Interviewer: The target is 5-carboxymethyl-2-hydroxymuconate isomerase from Paracoccaceae, or possibly one domain of it: MANVKFFIDAALMREKDAALDGLLAQTRALLCARLDIPEAACQFVAIGVRSLADQPAVNIEISLLPKPDRTAEKLRSLCEDARDIATRILSAHTAVRCAQLDAATYIAIK

The starting binder is a nanobody, numbered sequentially along its chain: QVQLQESGGGLVQAGGSLRLSCAASGSTFGIRLMGWYRQAPGKQREFVAISMKVSPIYAGSVKGRFTISRDNAKNTVYLQMNSLEPEDTAVYYCNVFVGLQSYWGQGTQVTVSA

Here is the predicted structure of the unmutated complex.
Amino acid sequence: MANVKFFIDAALMREKDAALDGLLAQTRALLCARLDIPEAACQFVAIGVRSLADQPAVNIEISLLPKPDRTAEKLRSLCEDARDIATRILSAHTAVRCAQLDAATYIAIK
Amino acid sequence: QVQLQESGGGLVQAGGSLRLSCAASGSTFGIRLMGWYRQAPGKQREFVAISMKVSPIYAGSVKGRFTISRDNAKNTVYLQMNSLEPEDTAVYYCNVFVGLQSYWGQGTQVTVSA
């Protein structure tokens, strides 16, 4: 399971609208490969936001369930690659935050 | 200031194989990503495979049939395309990401006949 939200400055999102499908596709491929999960276990959304001009125009939040092989090193590498993909596609500085959820309390109704 | 030279495209029958190469030259210090994209007539350009330091990523439609590899000493990326299908027909583009800049090759045509 992985849930990914791209918070993209609204003006940038409009400017780069044609690139958004590629952003979502490449980031899904990354997560599925690194986390060894099927595409159906990933959910992605791009959200236009108003942001401060001195902050990164793109912020990615990644929520996932812990597993023994999802070490801090692996998740750091995943976040760095997600940042690189978004920076390349959107031509903007990108921040990434990854949080592991508590499997005992996490609830998803699909 | 990065120049890309693609080669290896051509005409092949369905079920066949091709190997593409893309050599980067010029200001290649600090290459972060190298990859392959394709564009079929009347369609948007889509990613095919991206080489990364840990493991590559693939579009779902080519996973298991295509393999990307990278020779860092030569700044060259390869795409081995096996079990080709007519739907793989497209112009294939090499992309290199250095710093905050993206560079594209001229493209190489791949045509898969039924």

Where do they meet?

Designer: On the target's helices. The binder's R32 and L33, in CDR1, lie against target D84, while its framework Y37 and F47 meet target Q26. CDR2 reaches target L30, R34, D81 and I85, and CDR3 meets target T87 and R88. Every structure and binding effect here is computed, not measured.

Interviewer: Do M52W, P56K and Y58W in CDR2 leave affinity intact?

Designer: No, predicted affinity drops sharply. Binder M52 rests on target D81 and I85, while the other two positions only graze the target. Tryptophan may crowd that spot, but the mutant has no reliable pose, so the cause is uncertain.

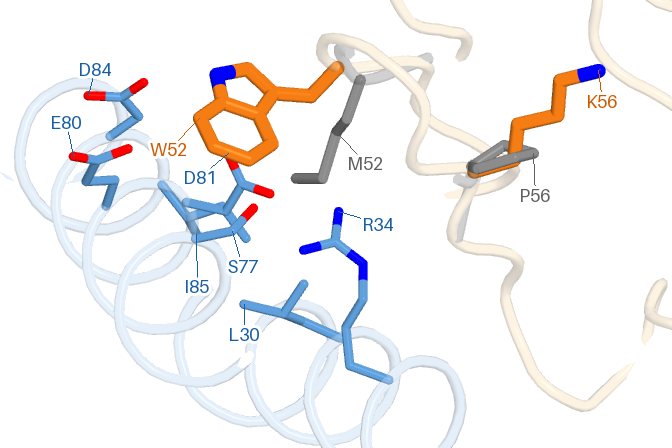
M52W and P56K overlaid on the earlier pose near D81 and I85, with old side chains gray, new ones orange and target residues blue. The close-ups each come from a single predicted structure, whose polar contacts are dashed; only those that persist from model to model count as bonds in the text.

Interviewer: What would you expect R32Y, L33G and V54T to do to binding?

Designer: Probably weaken it. Tyrosine gives up the salt bridge to target D84, and glycine loses leucine's packing on target D84, I85 and R88. Binder F97 also leaves target T87. The new threonine's hydrogen bond to target R34 apparently cannot compensate.

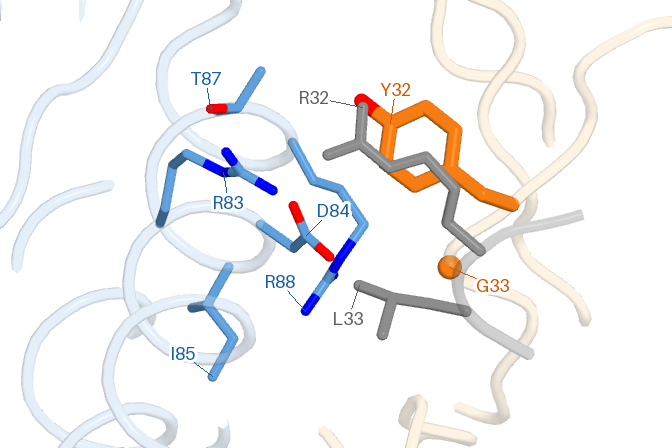
R32Y and L33G beside target D84, I85 and R88.

Interviewer: Do L33E, V54F and F97Y strengthen or weaken the complex?

Designer: They strengthen it in the prediction, and this mutant becomes the working design. Glutamate forms a salt bridge with target R88, despite sitting near the like-charged D84. Position 54 trades target R34 for packing on S77, E80 and D81, and tyrosine keeps contact with target R88. No single substitution can take the credit.

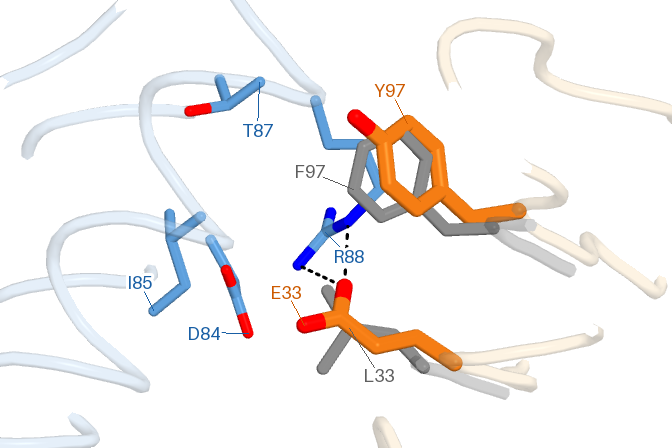
L33E and F97Y near target D84, T87 and R88.

Interviewer: Is affinity unchanged by S55T in CDR2?

Designer: No, predicted affinity actually increases, so the threonine stays. Serine hydrogen-bonds to target R34. Threonine instead packs on target L30 and R34 and makes side-chain and backbone hydrogen bonds to D81, while binder F54 gains a backbone bond to D81 too. The added methyl may seat the loop better.

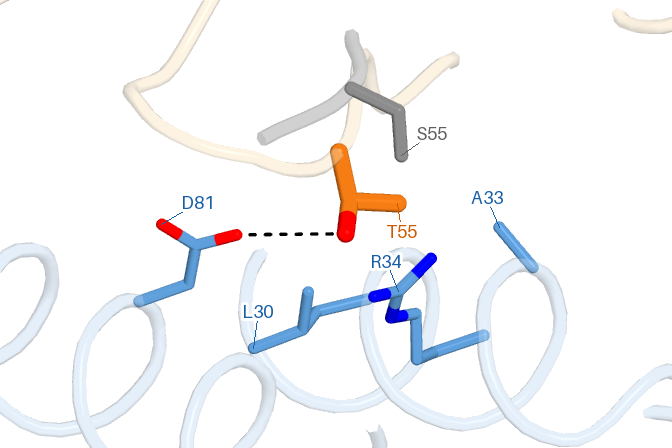
S55T among target L30, R34 and D81.

Interviewer: What do you expect from T55R?

Designer: Probably much weaker binding. Arginine puts a positive charge beside target R34 and loses threonine's packing and hydrogen bonds. Binder F54 also lets go of target E80 and D81. Repulsion and bulk are both plausible causes.

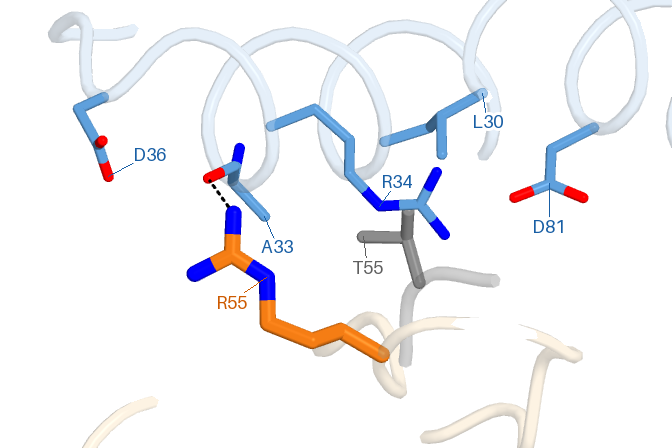
T55R near target R34 and D81.

Interviewer: Do R32A, I50L and S102Y make the complex stronger or weaker?

Designer: Much weaker, by prediction, with no dependable pose. Alanine cannot keep the salt bridge to target D84, leucine reshapes a side chain resting on target Q26, and tyrosine adds bulk near target R88. Their effects cannot be separated.

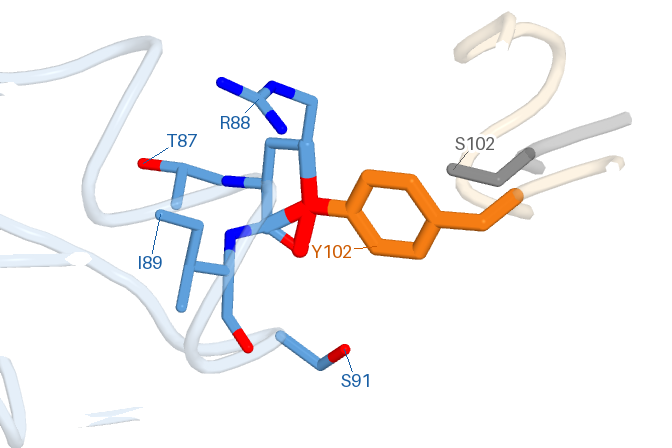
S102Y near target T87 and R88.

Interviewer: Does affinity survive R32N, I50T and Y97M?

Designer: No, computed affinity falls steeply, and the binder cannot be placed reliably. The substitutions remove the charge paired with target D84, shrink the side chain on Q26 and take away the ring on R88. Any of these could matter.

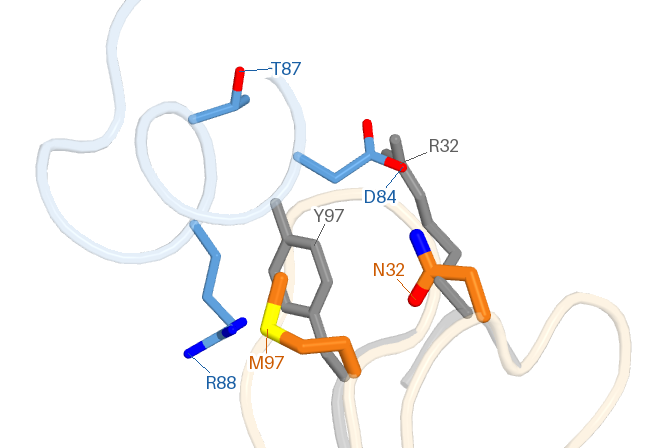
Y97M and R32N overlaid on the earlier pose by target D84 and R88.

Interviewer: What should E33K, I57V and Y58F do to binding?

Designer: Probably weaken it greatly. Lysine reverses the charge paired with target R88, and valine shortens the side chain covering target Q26, A29 and L30. Position 58 hardly makes contact. Repulsion is a reasonable suspect, but no trustworthy pose emerges to support it.

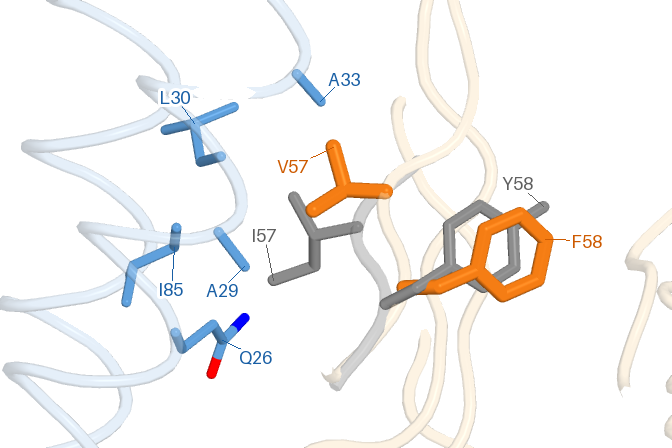
I57V and Y58F beside target Q26, A29 and L30.

Interviewer: Does T55N strengthen or weaken the complex?

Designer: It weakens the modelled complex greatly. Asparagine makes only a backbone hydrogen bond to target R34, and both it and binder F54 lose their hydrogen bonds to target D81. Polarity alone seems insufficient without threonine's compact shape.

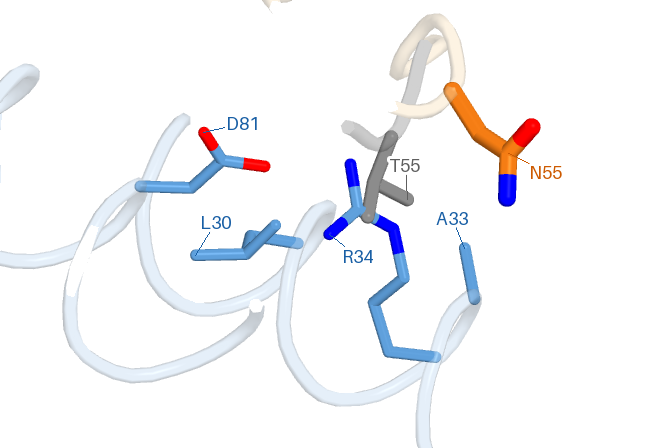
T55N among target L30, R34 and D81.

Interviewer: Do F54L, I57P and Y58F preserve affinity?

Designer: No, predicted affinity drops heavily, and the pose is unresolved. Leucine removes the ring lying on target S77, E80 and D81. Proline replaces the isoleucine on target Q26, A29 and L30 and could distort the backbone, though neither change is isolated.

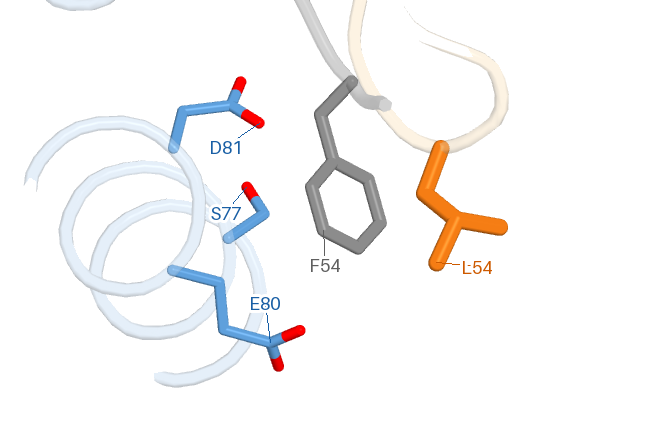
F54L overlaid on the earlier pose by target S77, E80 and D81.

Interviewer: What would you expect of Y97R in CDR3?

Designer: Probably much weaker binding. Arginine keeps tyrosine's contact with target R88, adds T87 and forms a salt bridge with D84. Binder E33 and L100 gain contacts too, while I50 leaves target Q26. Those mostly added contacts do not explain the decline.

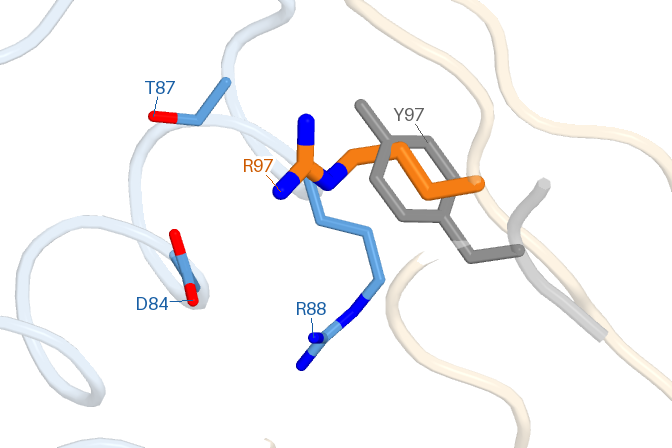
Y97R near target D84, T87 and R88.

Interviewer: Does Y97E tighten or loosen the complex?

Designer: It loosens it greatly in the model. Glutamate still touches target R88 but forms no salt bridge, and binder T55 switches a hydrogen bond from target D81 to R34. A flat ring may suit the arginine better.

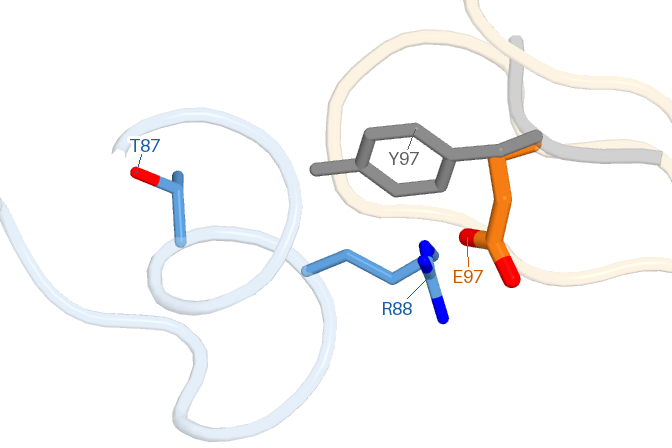
Y97E beside target T87 and R88.

Interviewer: Does F54P leave affinity intact?

Designer: No, predicted affinity plunges, and no credible pose remains. Phenylalanine covers target S77, E80 and D81 and makes a backbone hydrogen bond to D81. Proline lacks both the aromatic ring and a backbone NH, so it may disrupt packing and bonding together.

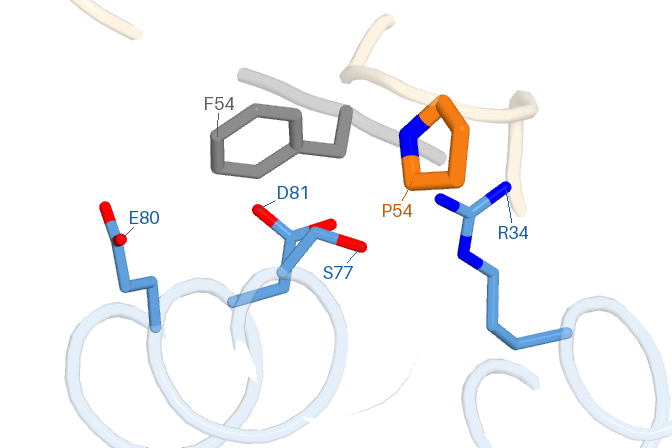
F54P overlaid on the earlier pose near target S77, E80 and D81.

Interviewer: How would you expect K53R, I57L and Y58N to affect binding?

Designer: They probably weaken it greatly. Arginine keeps lysine's salt bridge to target E80 and adds one to D84, but approaches the positive R83. Leucine holds target A29 and L30 yet loses Q26, and position 58 still just brushes A29. Repulsion or lost packing may outweigh the added bridge.

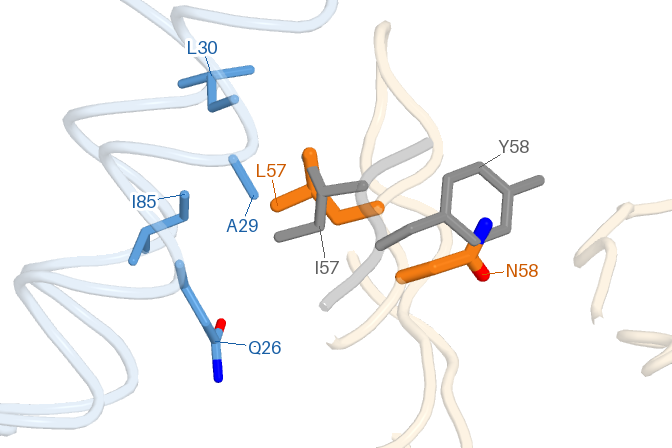
I57L and Y58N near target Q26, A29 and L30.

Interviewer: Does Y97K strengthen or weaken the complex?

Designer: It is predicted to weaken it severely, leaving no reliable pose. A flexible, positive side chain replaces the ring against target R88. Since glutamate also fares poorly, losing the ring may matter more than the sign of the charge.

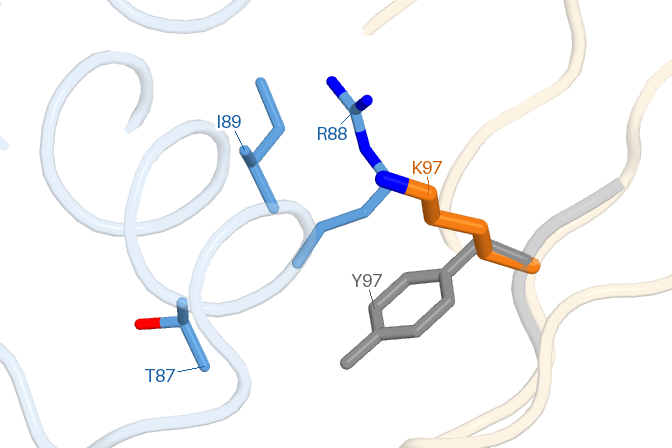
Y97K overlaid on the earlier pose by target T87 and R88.

Interviewer: Does affinity stay the same with P56T in CDR2?

Designer: No, computed affinity rises, and this becomes the working design. Proline and threonine both only skim target A33, so contacts do not account for the gain. Perhaps a freer backbone helps the loop settle.

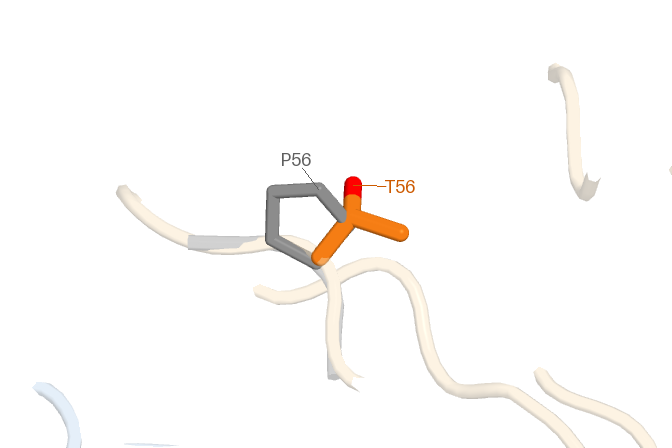
P56T, with no target residue close enough to be drawn.

Interviewer: What do you expect Y97D to do?

Designer: Probably weaken binding greatly. Aspartate keeps contact with target R88 and adds a salt bridge, but binder E33 stops packing on that arginine. Even a complementary charge seems a poor replacement for the ring.

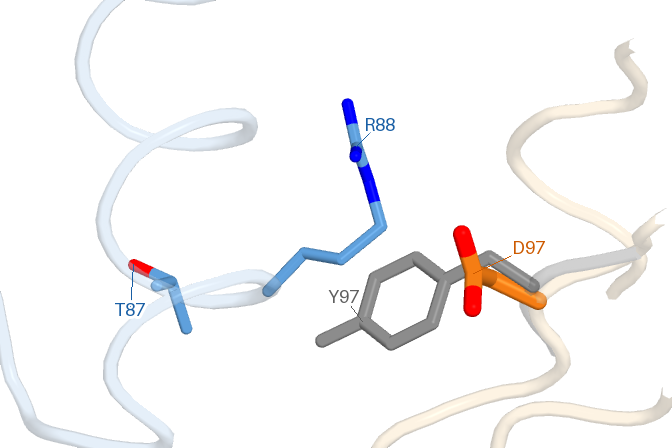
Y97D beside target T87 and R88.

Interviewer: Does I50Y in CDR2 strengthen or weaken the complex?

Designer: It weakens it, according to the prediction. Isoleucine rests on target Q26, whereas tyrosine reaches R88 instead. Binder Y97 gains packing and a hydrogen bond at target T87, but binder E33 loses its packing on R88. The larger ring may crowd its neighbors.

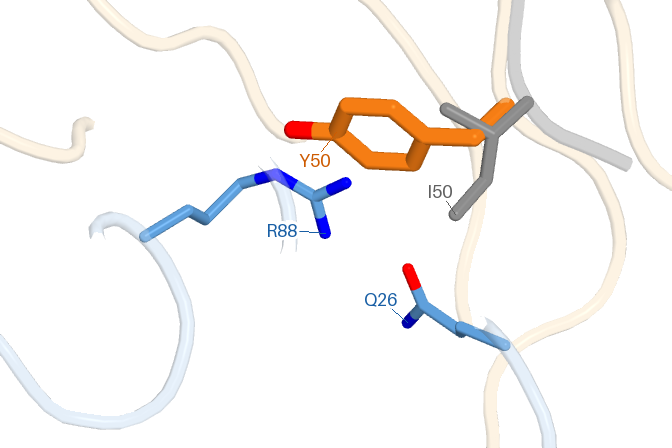
I50Y with target Q26 and R88.

Interviewer: Does T55A leave affinity intact?

Designer: No, predicted affinity drops, though less than with arginine or asparagine. Alanine keeps the packing on target R34 and the backbone bond to D81, but loses L30 and the side-chain hydrogen bond. Being small seems to preserve part of the fit.

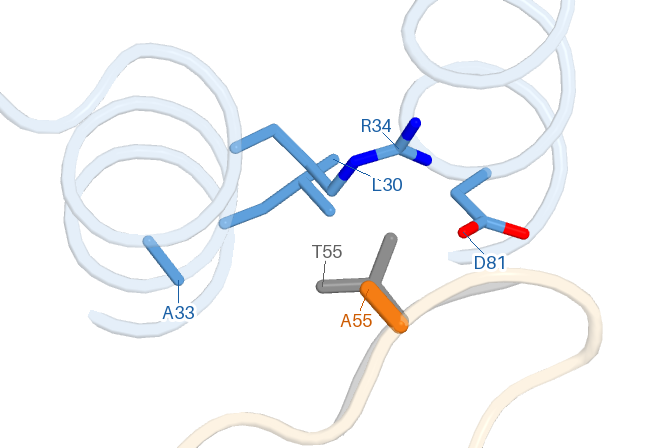
T55A among target L30, R34 and D81.

Interviewer: Which design comes out best overall?

Designer: The one carrying L33E, V54F, S55T, P56T and F97Y. It is predicted to bind far better than the start, with a confidently modelled interface: QVQLQESGGGLVQAGGSLRLSCAASGSTFGIREMGWYRQAPGKQREFVAISMKFTTIYAGSVKGRFTISRDNAKNTVYLQMNSLEPEDTAVYYCNVYVGLQSYWGQGTQVTVSA

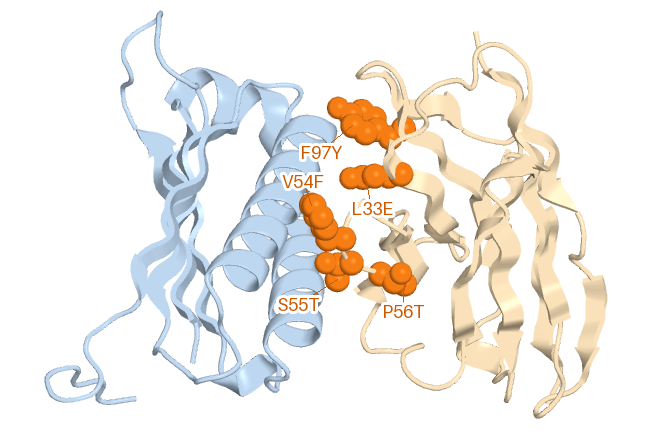
The final complex, with the target pale blue, the binder pale orange and side chains that differ from the start as orange spheres.

Interviewer: What does this target want from a binder?

Designer: The predictions favor a CDR2 fitted closely around target D81. The clearest preference is threonine at binder position 55, small enough to fit and able both to pack and to hydrogen-bond. Beside it, F54 supplies a ring and a backbone bond, M52 covers target D81 and I85, and K53 pairs with target E80. Threonine is preferred to proline at 56.

At target R88, they favor an aromatic ring at binder 97, with glutamate at 33, although that glutamate is only assessed alongside other changes. Binder Y37, F47, I50 and I57 complete the interface around target Q26, with Y37 also bonding to R88.

The predictions argue against charged residues at 97, arginine or asparagine at 55, proline at 54 and tyrosine at 50. An extra salt bridge does not by itself improve predicted binding here, and keeping the existing fit appears to matter more.